# Minibinder replacements against a cupin domain protein

The target is an (S)-ureidoglycine aminohydrolase cupin domain-containing protein from Mesangiospermae.

Target sequence: MAADSNSNLRITIERNPSQSRLAELNIKCWPKWGCSPGKYQLKFDAEETCYLVKGKVKAYPKGSSEFVEFGAGDLVTIPKGLSCTWDVSVAVDKYYKFESNSSSSTTSSSSC

Starting binder sequence: MEEMYEIVREFLRLYARLSPKQKKQVRAQMRYQLEQEGISGDPADILRLFMKHPQHFKQMAQGLLEESEEEEDD

Folding the sequences together gives this model.
């Protein structure tokens, strides 16, 4: 299925990005977040980019009956201003980064 | 620097407006994340968790409020 075709969700999904792509983004230095299966109502006040190590999610934008599905191995960007429900069927384990200042609060993260 | 504290304050304001059921959802996520990071649930560790992931906690609280309050649409 086309990645960012006719969706007005503006959620961008890059499926199975190459290892070099992930290394260029320095994914492993990003903070990690997880959640158990369930439905989560979320508001994205800032653009968020995630790389899912585990999980399966159907994201339903507010006011839409359509959904975007993504999971393990997907690089997902959710634009600022989006409200959606994440219907998680497999527990999520993801690296994430918000658009704003990535260097200020993460401190001197050691592992990377 | 102070923007992290601002986001945490915004989260707390949103959290105070949540229903008991919604607060339980946020606390369940908090506990889940504490377990994933191997952190105890004492007050200092809870604060550290919020300072580490403030935008995610705010993201959840704000989403819950928008869904349930439906501000003016009857």
């Amino acid at each position: 299925m086309a990645a960012d075709s006719n969706s007005n969700l503006r959620i961008t999904i890059e499926r199975n990005p190459s290892q070099s792509r992930l290394a260029e983004l320095n994914i492993k230095c990003w903070p990690k977040w997880g959640c158990s299966p369930g439905k989560y109502q979320l508001k994205f006040d800032a653009e968020e980019t995630c790389y899912l190590v585990k999980g399966k999610v159907k994201a339903y934008p507010k006011g839409s009956s359509e959904f975007v599905e993504f999971g393990a191995g997907d690089l997902v960007t959710i634009p600022k201003g989006l409200s959606c429900t994440w219907d998680v069927s497999v527990a999520v384990d993801k690296y994430y980064k918000f658009e704003s200042n990535s260097s200020s609060s993460t401190t001197s993260s050691s592992s990377c | 620097m102070e923007e992290m504290y601002e986001i945490v304050r915004e989260f707390l304001r949103l959290y105070a407006r949540l229903s008991p059921k919604q607060k339980k959802q946020v606390r369940a996520q908090m506990r889940y994340q504490l377990e994933q990071e191997g952190i105890s649930g004492d007050p200092a560790d809870i604060l550290r968790l919020f300072m580490k992931h403030p935008q995610h906690f705010k993201q959840m609280a704000q989403g819950l409020l928008e869904e349930s309050e439906e501000e003016e649409d009857d």

All structures and outcomes here are computed predictions, not measurements.

## p.His53Pro + p.Gln55Leu + p.Met60Phe

This mutant is built from the starting design, our first parent sequence, and is predicted to be a far weaker binder. Originally, binder His53 contacts target Trp33 and hydrogen-bonds to Tyr96, while binder Gln55 and Met60 rest against target Phe98 and Tyr40, respectively. The mutant cannot be placed reliably, so its contacts offer no explanation.

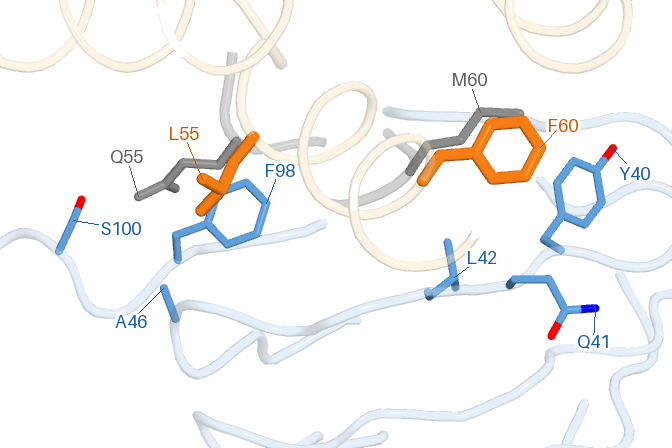
Replacements p.Met60Phe + p.Gln55Leu, old side chains gray and new orange, with target residues including Tyr40 and Phe98 in blue. Each close-up shows one of several predicted models, with close polar atoms joined by dashes; the description keeps to bonds found in a majority of the models.

## p.His56Gln + p.Gln62Glu + p.Glu67Ala

Swapped into the parent sequence, these helix 4 replacements scarcely alter predicted binding and are not kept. Like histidine, binder Gln56 fits against target Trp33, Tyr96 and Phe98 and hydrogen-bonds to Glu48. Binder Ala67 still touches target Gln41. Binder Glu62 approaches the similarly charged target Asp45, perhaps offsetting a new salt bridge between binder Glu66 and target Lys62.

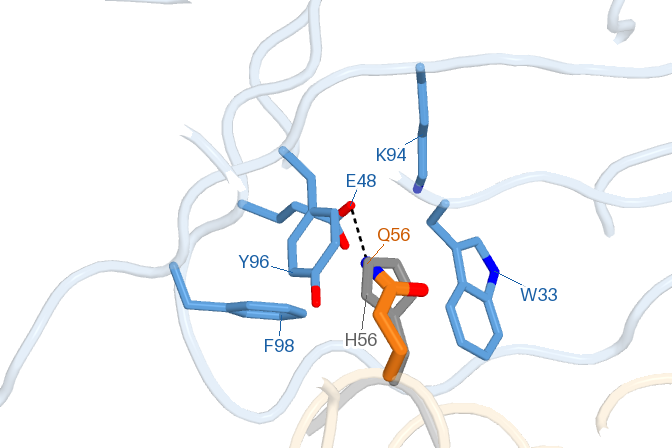
Replacement p.His56Gln with target Trp33, Glu48, Tyr96 and Phe98.

## p.Gln22Asp + p.Glu37Asp

With these helix 2 replacements, the binder is expected to bind much as before, and the parent sequence stays. Binder position 22 makes no lasting contact, and either acid at 37 only grazes target Lys32, so little seems at stake.

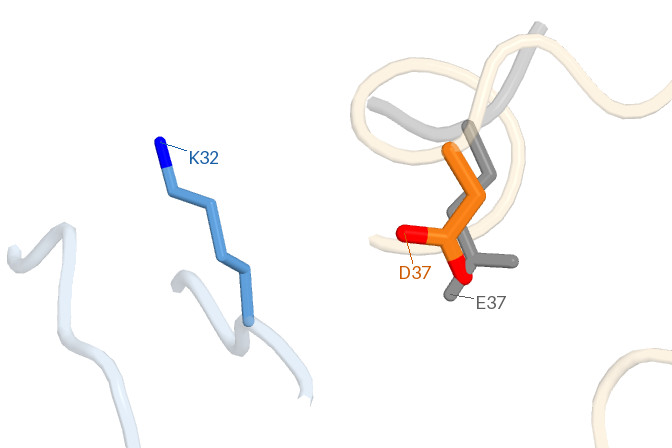
Replacement p.Glu37Asp with target Lys32.

## p.Glu66Asp + p.Glu67Arg

Judged against the parent sequence, this pair confers essentially no change in predicted binding and is set aside. The shorter binder Asp66 loses a salt bridge to target Lys43 and a hydrogen bond to Ser83, suggesting that these are dispensable. Binder position 67 touches target Gln41 with either charge.

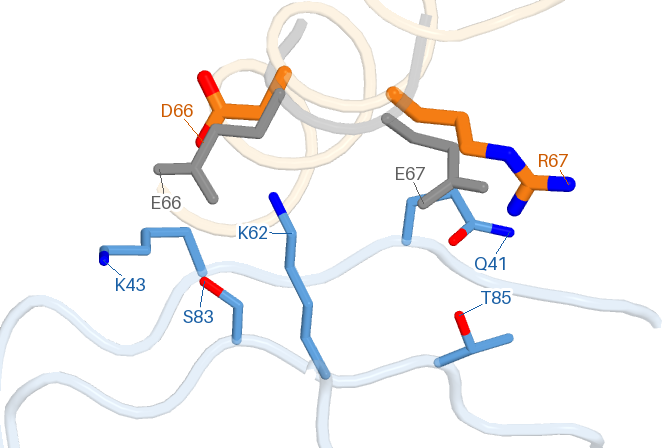
Replacements p.Glu66Asp + p.Glu67Arg with target Gln41, Lys43 and Ser83.

## p.Tyr32Ile + p.Gln62Asp

Here we examine replacements in helices 2 and 4. Predicted binding is diminished, and neither is kept. Binder Tyr32 lies across target Gly34, Cys35 and Ser36, a stretch that isoleucine hardly reaches. Binder Asp62 gives up contact with target Lys43 and puts negative charge near Asp45. Binder Gln59 also loses its hydrogen bond to target Glu48. Either replacement could be responsible.

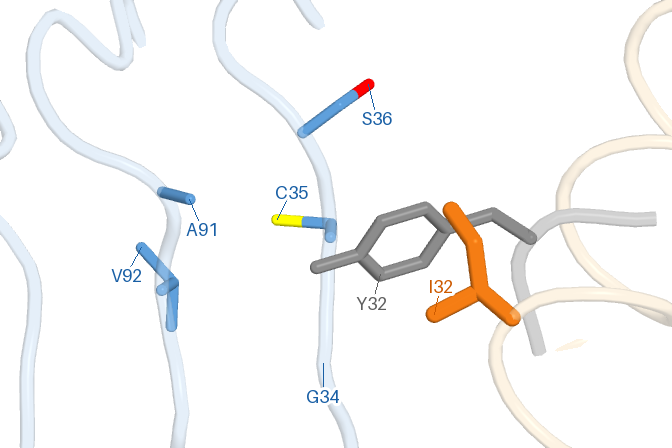
Replacement p.Tyr32Ile with target Gly34, Cys35 and Ser36.

## p.Met1Ser + p.Gln36Arg

Once this pair is introduced, the modelled interaction strengthens greatly, and the mutant becomes the parent sequence. In binder helix 2, Gln36 has no stable partner, whereas the longer, positive arginine lies against target Gly34 and forms a salt bridge with Asp93, despite nearby target Lys32. Binder position 1 stays unengaged, so arginine is the likelier contributor, although it is not tested alone.

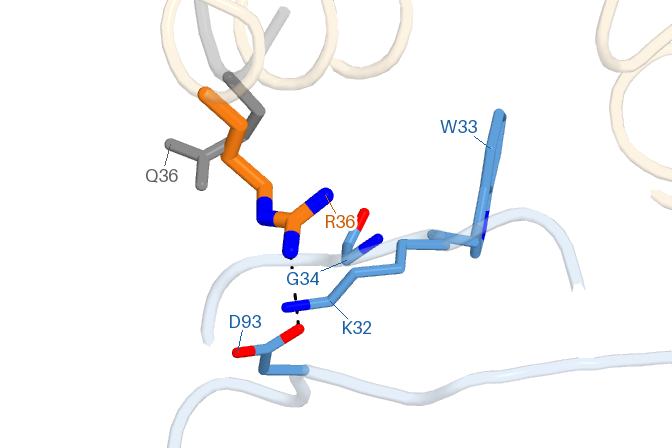
Replacement p.Gln36Arg with target Lys32, Gly34 and Asp93.

## p.Gln25Ile + p.Arg36Leu + p.Glu66Val

Built from the new parent sequence, this mutant is the weaker binder in prediction and is dropped. Binder Leu36 still touches target Gly34 but cannot pair with Asp93. Binder Val66 trades polar bonds to target Lys43 and Ser83 for contact with Lys62, while binder Ile25 finds no partner. Losing those bonds at 66 is tolerated with aspartate, so suspicion falls mainly on removing arginine.

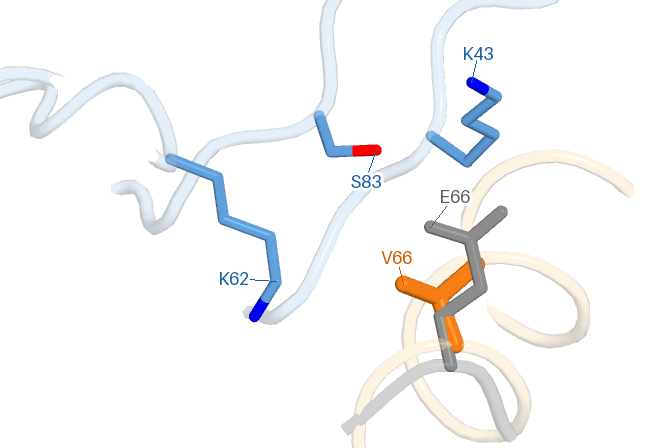
Replacement p.Glu66Val with target Lys43, Lys62 and Ser83.

## p.Leu34Ala + p.Gln55Arg + p.His56Gln

Placed in the parent sequence, these replacements leave computed binding about level and are not adopted. Binder position 34 makes no consistent contact, binder Arg55 still leans on target Phe98, and binder Gln56 preserves histidine's partners. Similar contacts plausibly explain the similar result.

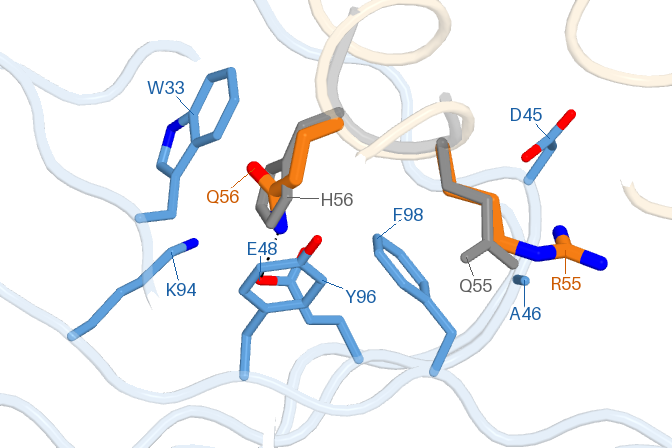
Replacements p.His56Gln + p.Gln55Arg with target Trp33, Glu48, Tyr96 and Phe98.

## p.Ile39Leu + p.His56Gln + p.Glu67Ala

With these replacements, the binder is predicted to bind more avidly, and all three enter the parent sequence. Binder Gln56 and Ala67 retain their predecessors' contacts, loop position 39 remains unengaged, and binder Glu66 gains a salt bridge to target Lys62. That bridge also appears in the neutral mutant combining Gln56 and Ala67 with Glu62, so contacts do not fully explain the gain.

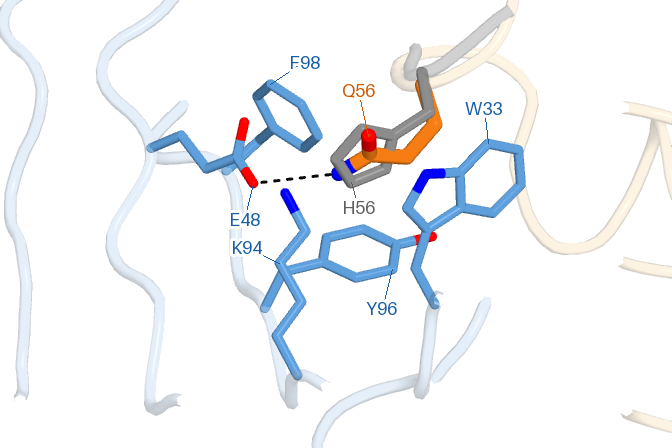
Replacement p.His56Gln amid target Trp33, Glu48, Lys94, Tyr96 and Phe98.

## p.Gln29Trp + p.Met60Tyr

Compared with the parent sequence, this pair confers sharply diminished predicted binding and is discarded. Binder Gln29, in helix 2, normally sits against target Trp33 and hydrogen-bonds to the Gly34 backbone, while binder Met60 meets target Tyr40. Larger rings may not fit here, but no dependable arrangement emerges to check that idea.

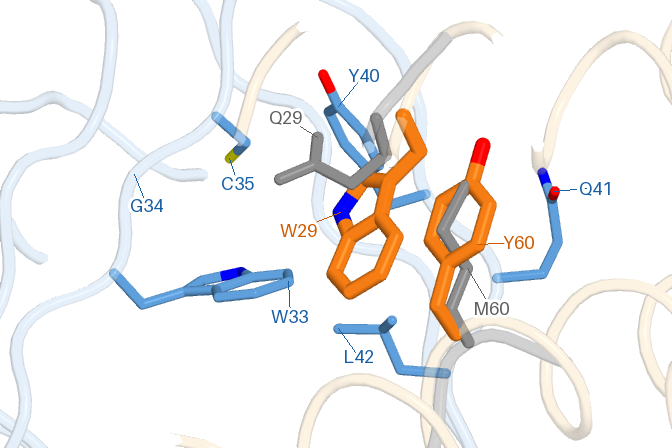
Replacements p.Gln29Trp + p.Met60Tyr overlaid on the parent's pose, with target Trp33, Gly34 and Tyr40.

## p.Gln29Phe + p.Tyr32Phe + p.Gln56Arg

Consider next three interface replacements. Modelled binding is greatly reduced, so the parent sequence stands. Binder Phe29 touches more residues, but its ring cannot hydrogen-bond to target Gly34. Binder Phe32 preserves tyrosine's packing. Binder Arg56 pairs with target Glu48 but approaches positive Lys94, and binder Gln59 loses its own bond to Glu48. The new contacts apparently cannot compensate for the disturbed polar network.

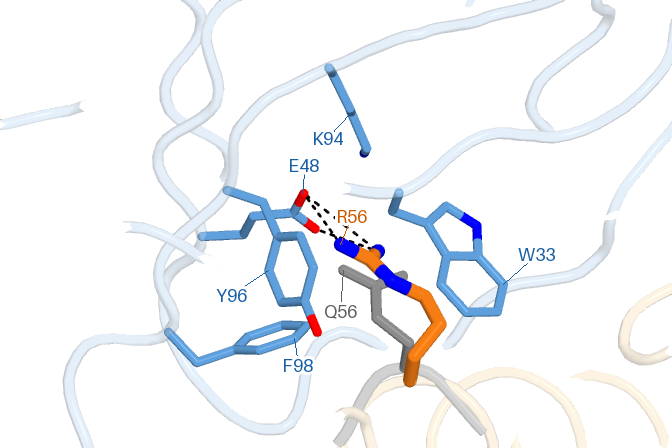
Replacement p.Gln56Arg with target Trp33, Glu48 and Lys94.

## p.Gln29Arg + p.Glu66Ser

Once these replacements are made, the predicted interaction weakens severely, and both are rejected. They remove binder Gln29, which bonds to target Gly34, and binder Glu66, which bridges target Lys43 and Lys62. The mutant's placement is too uncertain to reveal what the new side chains do.

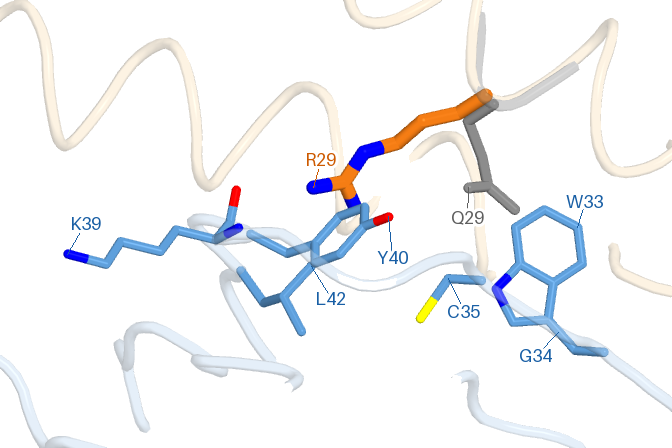
Replacement p.Gln29Arg overlaid on the parent's pose, with target Trp33, Gly34 and Tyr40.

## p.Glu37Ile + p.Gly63Pro

Derived from the same parent sequence, this mutant is a much weaker predicted binder and is abandoned. Binder Gly63, in helix 4, skims target Gln41, Leu42 and Lys43. Proline loses those contacts, and the binder docks differently, with position 37 brushing target Asp45 instead of Lys32. Lacking a backbone amide hydrogen, proline may distort the helix.

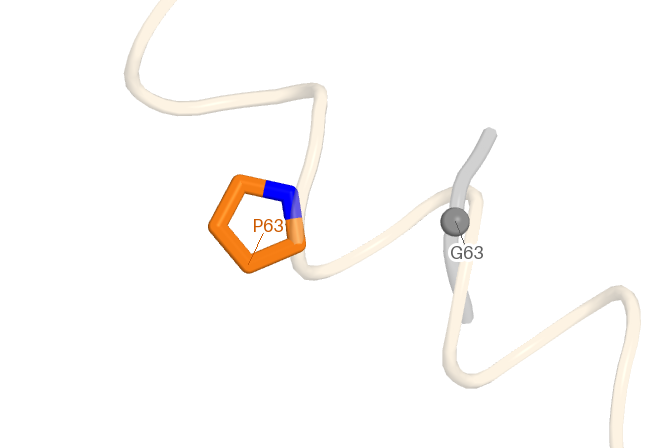
Replacement p.Gly63Pro, with the parent binder overlaid on the mutant's pose.

## p.Tyr32Gln + p.Gln56Asn

Swapped into the parent sequence, this pair impairs predicted binding and is not retained. Binder Gln32 hydrogen-bonds to the target Ser36 backbone but packs against only Cys35. The shorter binder Asn56 keeps its aromatic neighbours, yet bonds to target Tyr96 instead of Glu48. Both ring coverage and side-chain reach may matter.

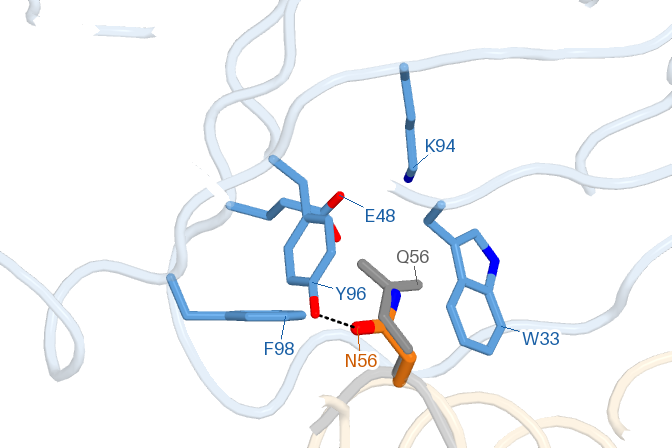
Replacement p.Gln56Asn with target Trp33, Glu48, Tyr96 and Phe98.

## p.Gln29Met + p.His53Gln + p.Gly63Ile

With this trio, the binder is expected to bind far less avidly, and the parent sequence stays. Binder Met29 lacks the bond to target Gly34, and binder loop residue Gln53 loses target Tyr96. Binder Ile63 presses against target Leu42, Lys43 and Phe44. Perhaps because of that bulk, the binder shifts, and its Gln33 loses a hydrogen bond to the target Lys32 backbone.

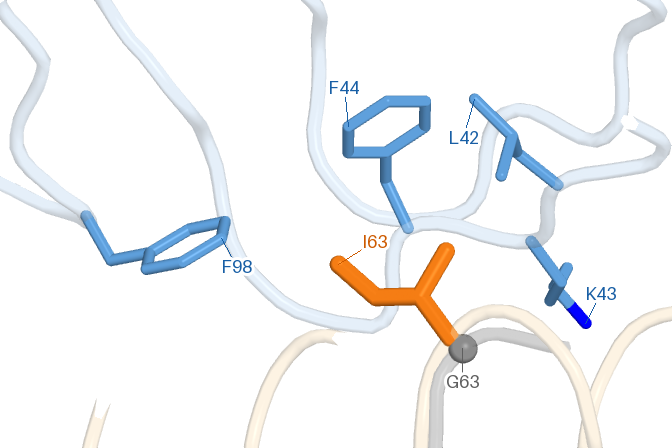
Replacement p.Gly63Ile with target Leu42, Lys43 and Phe44, the parent binder overlaid on the mutant's pose.

## p.Gln29Gly + p.Arg36Leu + p.Leu64His

Relative to the parent sequence, these replacements confer much poorer computed binding and are dropped. Binder Gly29 no longer engages target Trp33 or Gly34, and binder Leu36 forfeits the bridge to target Asp93. Closer contact between binder His64 and target Gln41 seems insufficient compensation.

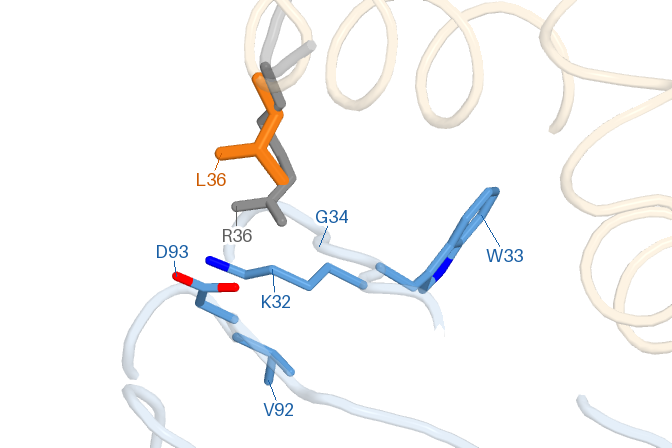
Replacement p.Arg36Leu with target Gly34 and Asp93.

## p.Arg36Ile + p.Lys52Gly + p.Leu64Ala

Here three side chains shrink. Predicted binding is diminished, and none is carried forward. Binder Ile36, like leucine, touches target Gly34 without bridging to Asp93. Binder positions 52, in helix 3, and 64 make only glancing contacts before and after, which again suggests that arginine's charge matters.

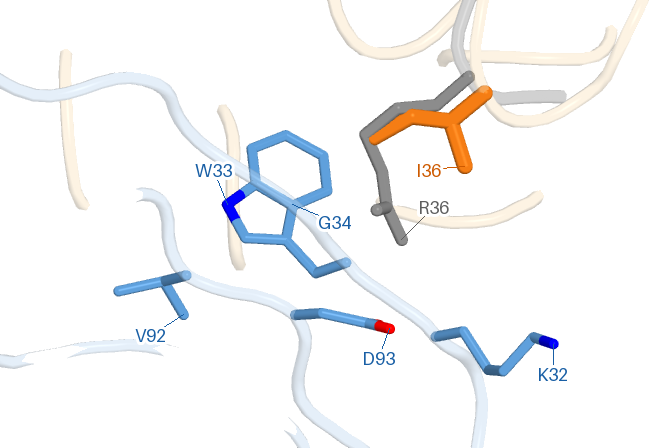
Replacement p.Arg36Ile with target Gly34 and Asp93.

## The overall best: p.Met1Ser + p.Gln36Arg + p.Ile39Leu + p.His56Gln + p.Glu67Ala

This design has a confidently modelled interface and is predicted to bind far better than the start.

Final binder sequence: SEEMYEIVREFLRLYARLSPKQKKQVRAQMRYQLEREGLSGDPADILRLFMKHPQQFKQMAQGLLEASEEEEDD

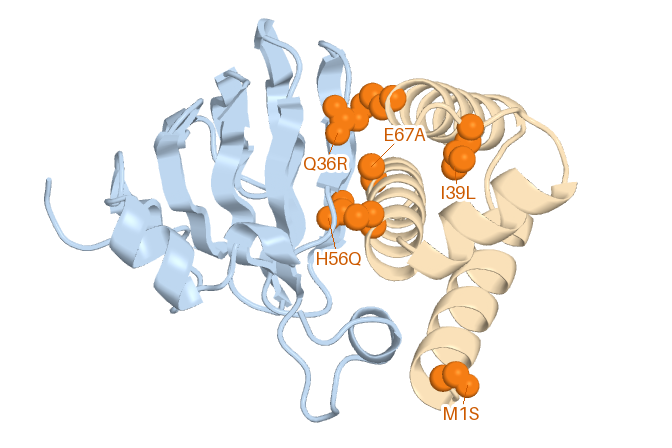
The final complex, target pale blue and binder pale orange, with replaced side chains as orange spheres.

## What this target wants from a binder

The predictions favor helices 2 and 4 gripping the target around Trp33, although grouped replacements make each positional preference an inference.

In binder helix 2, they favor glutamines at 29 and 33 to bond with the target backbone, an aromatic ring at 32 to cover target Gly34 through Ser36, and arginine at 36 to reach target Asp93. Binder His53 supplies a ring and a hydrogen bond beside target Tyr96.

In helix 4, they favor glutamine or histidine at 56 and glutamine at 59, both positions bonding to target Glu48, with flexible methionine at 60 against target Tyr40 and glycine at 63. Binder position 67 tolerates varied side chains.

The predictions disfavor replacing binder Gln29, since every mutant doing so fares far worse. They also argue against aliphatic residues at 36, aromatic rings at 60, and proline or bulk at 63.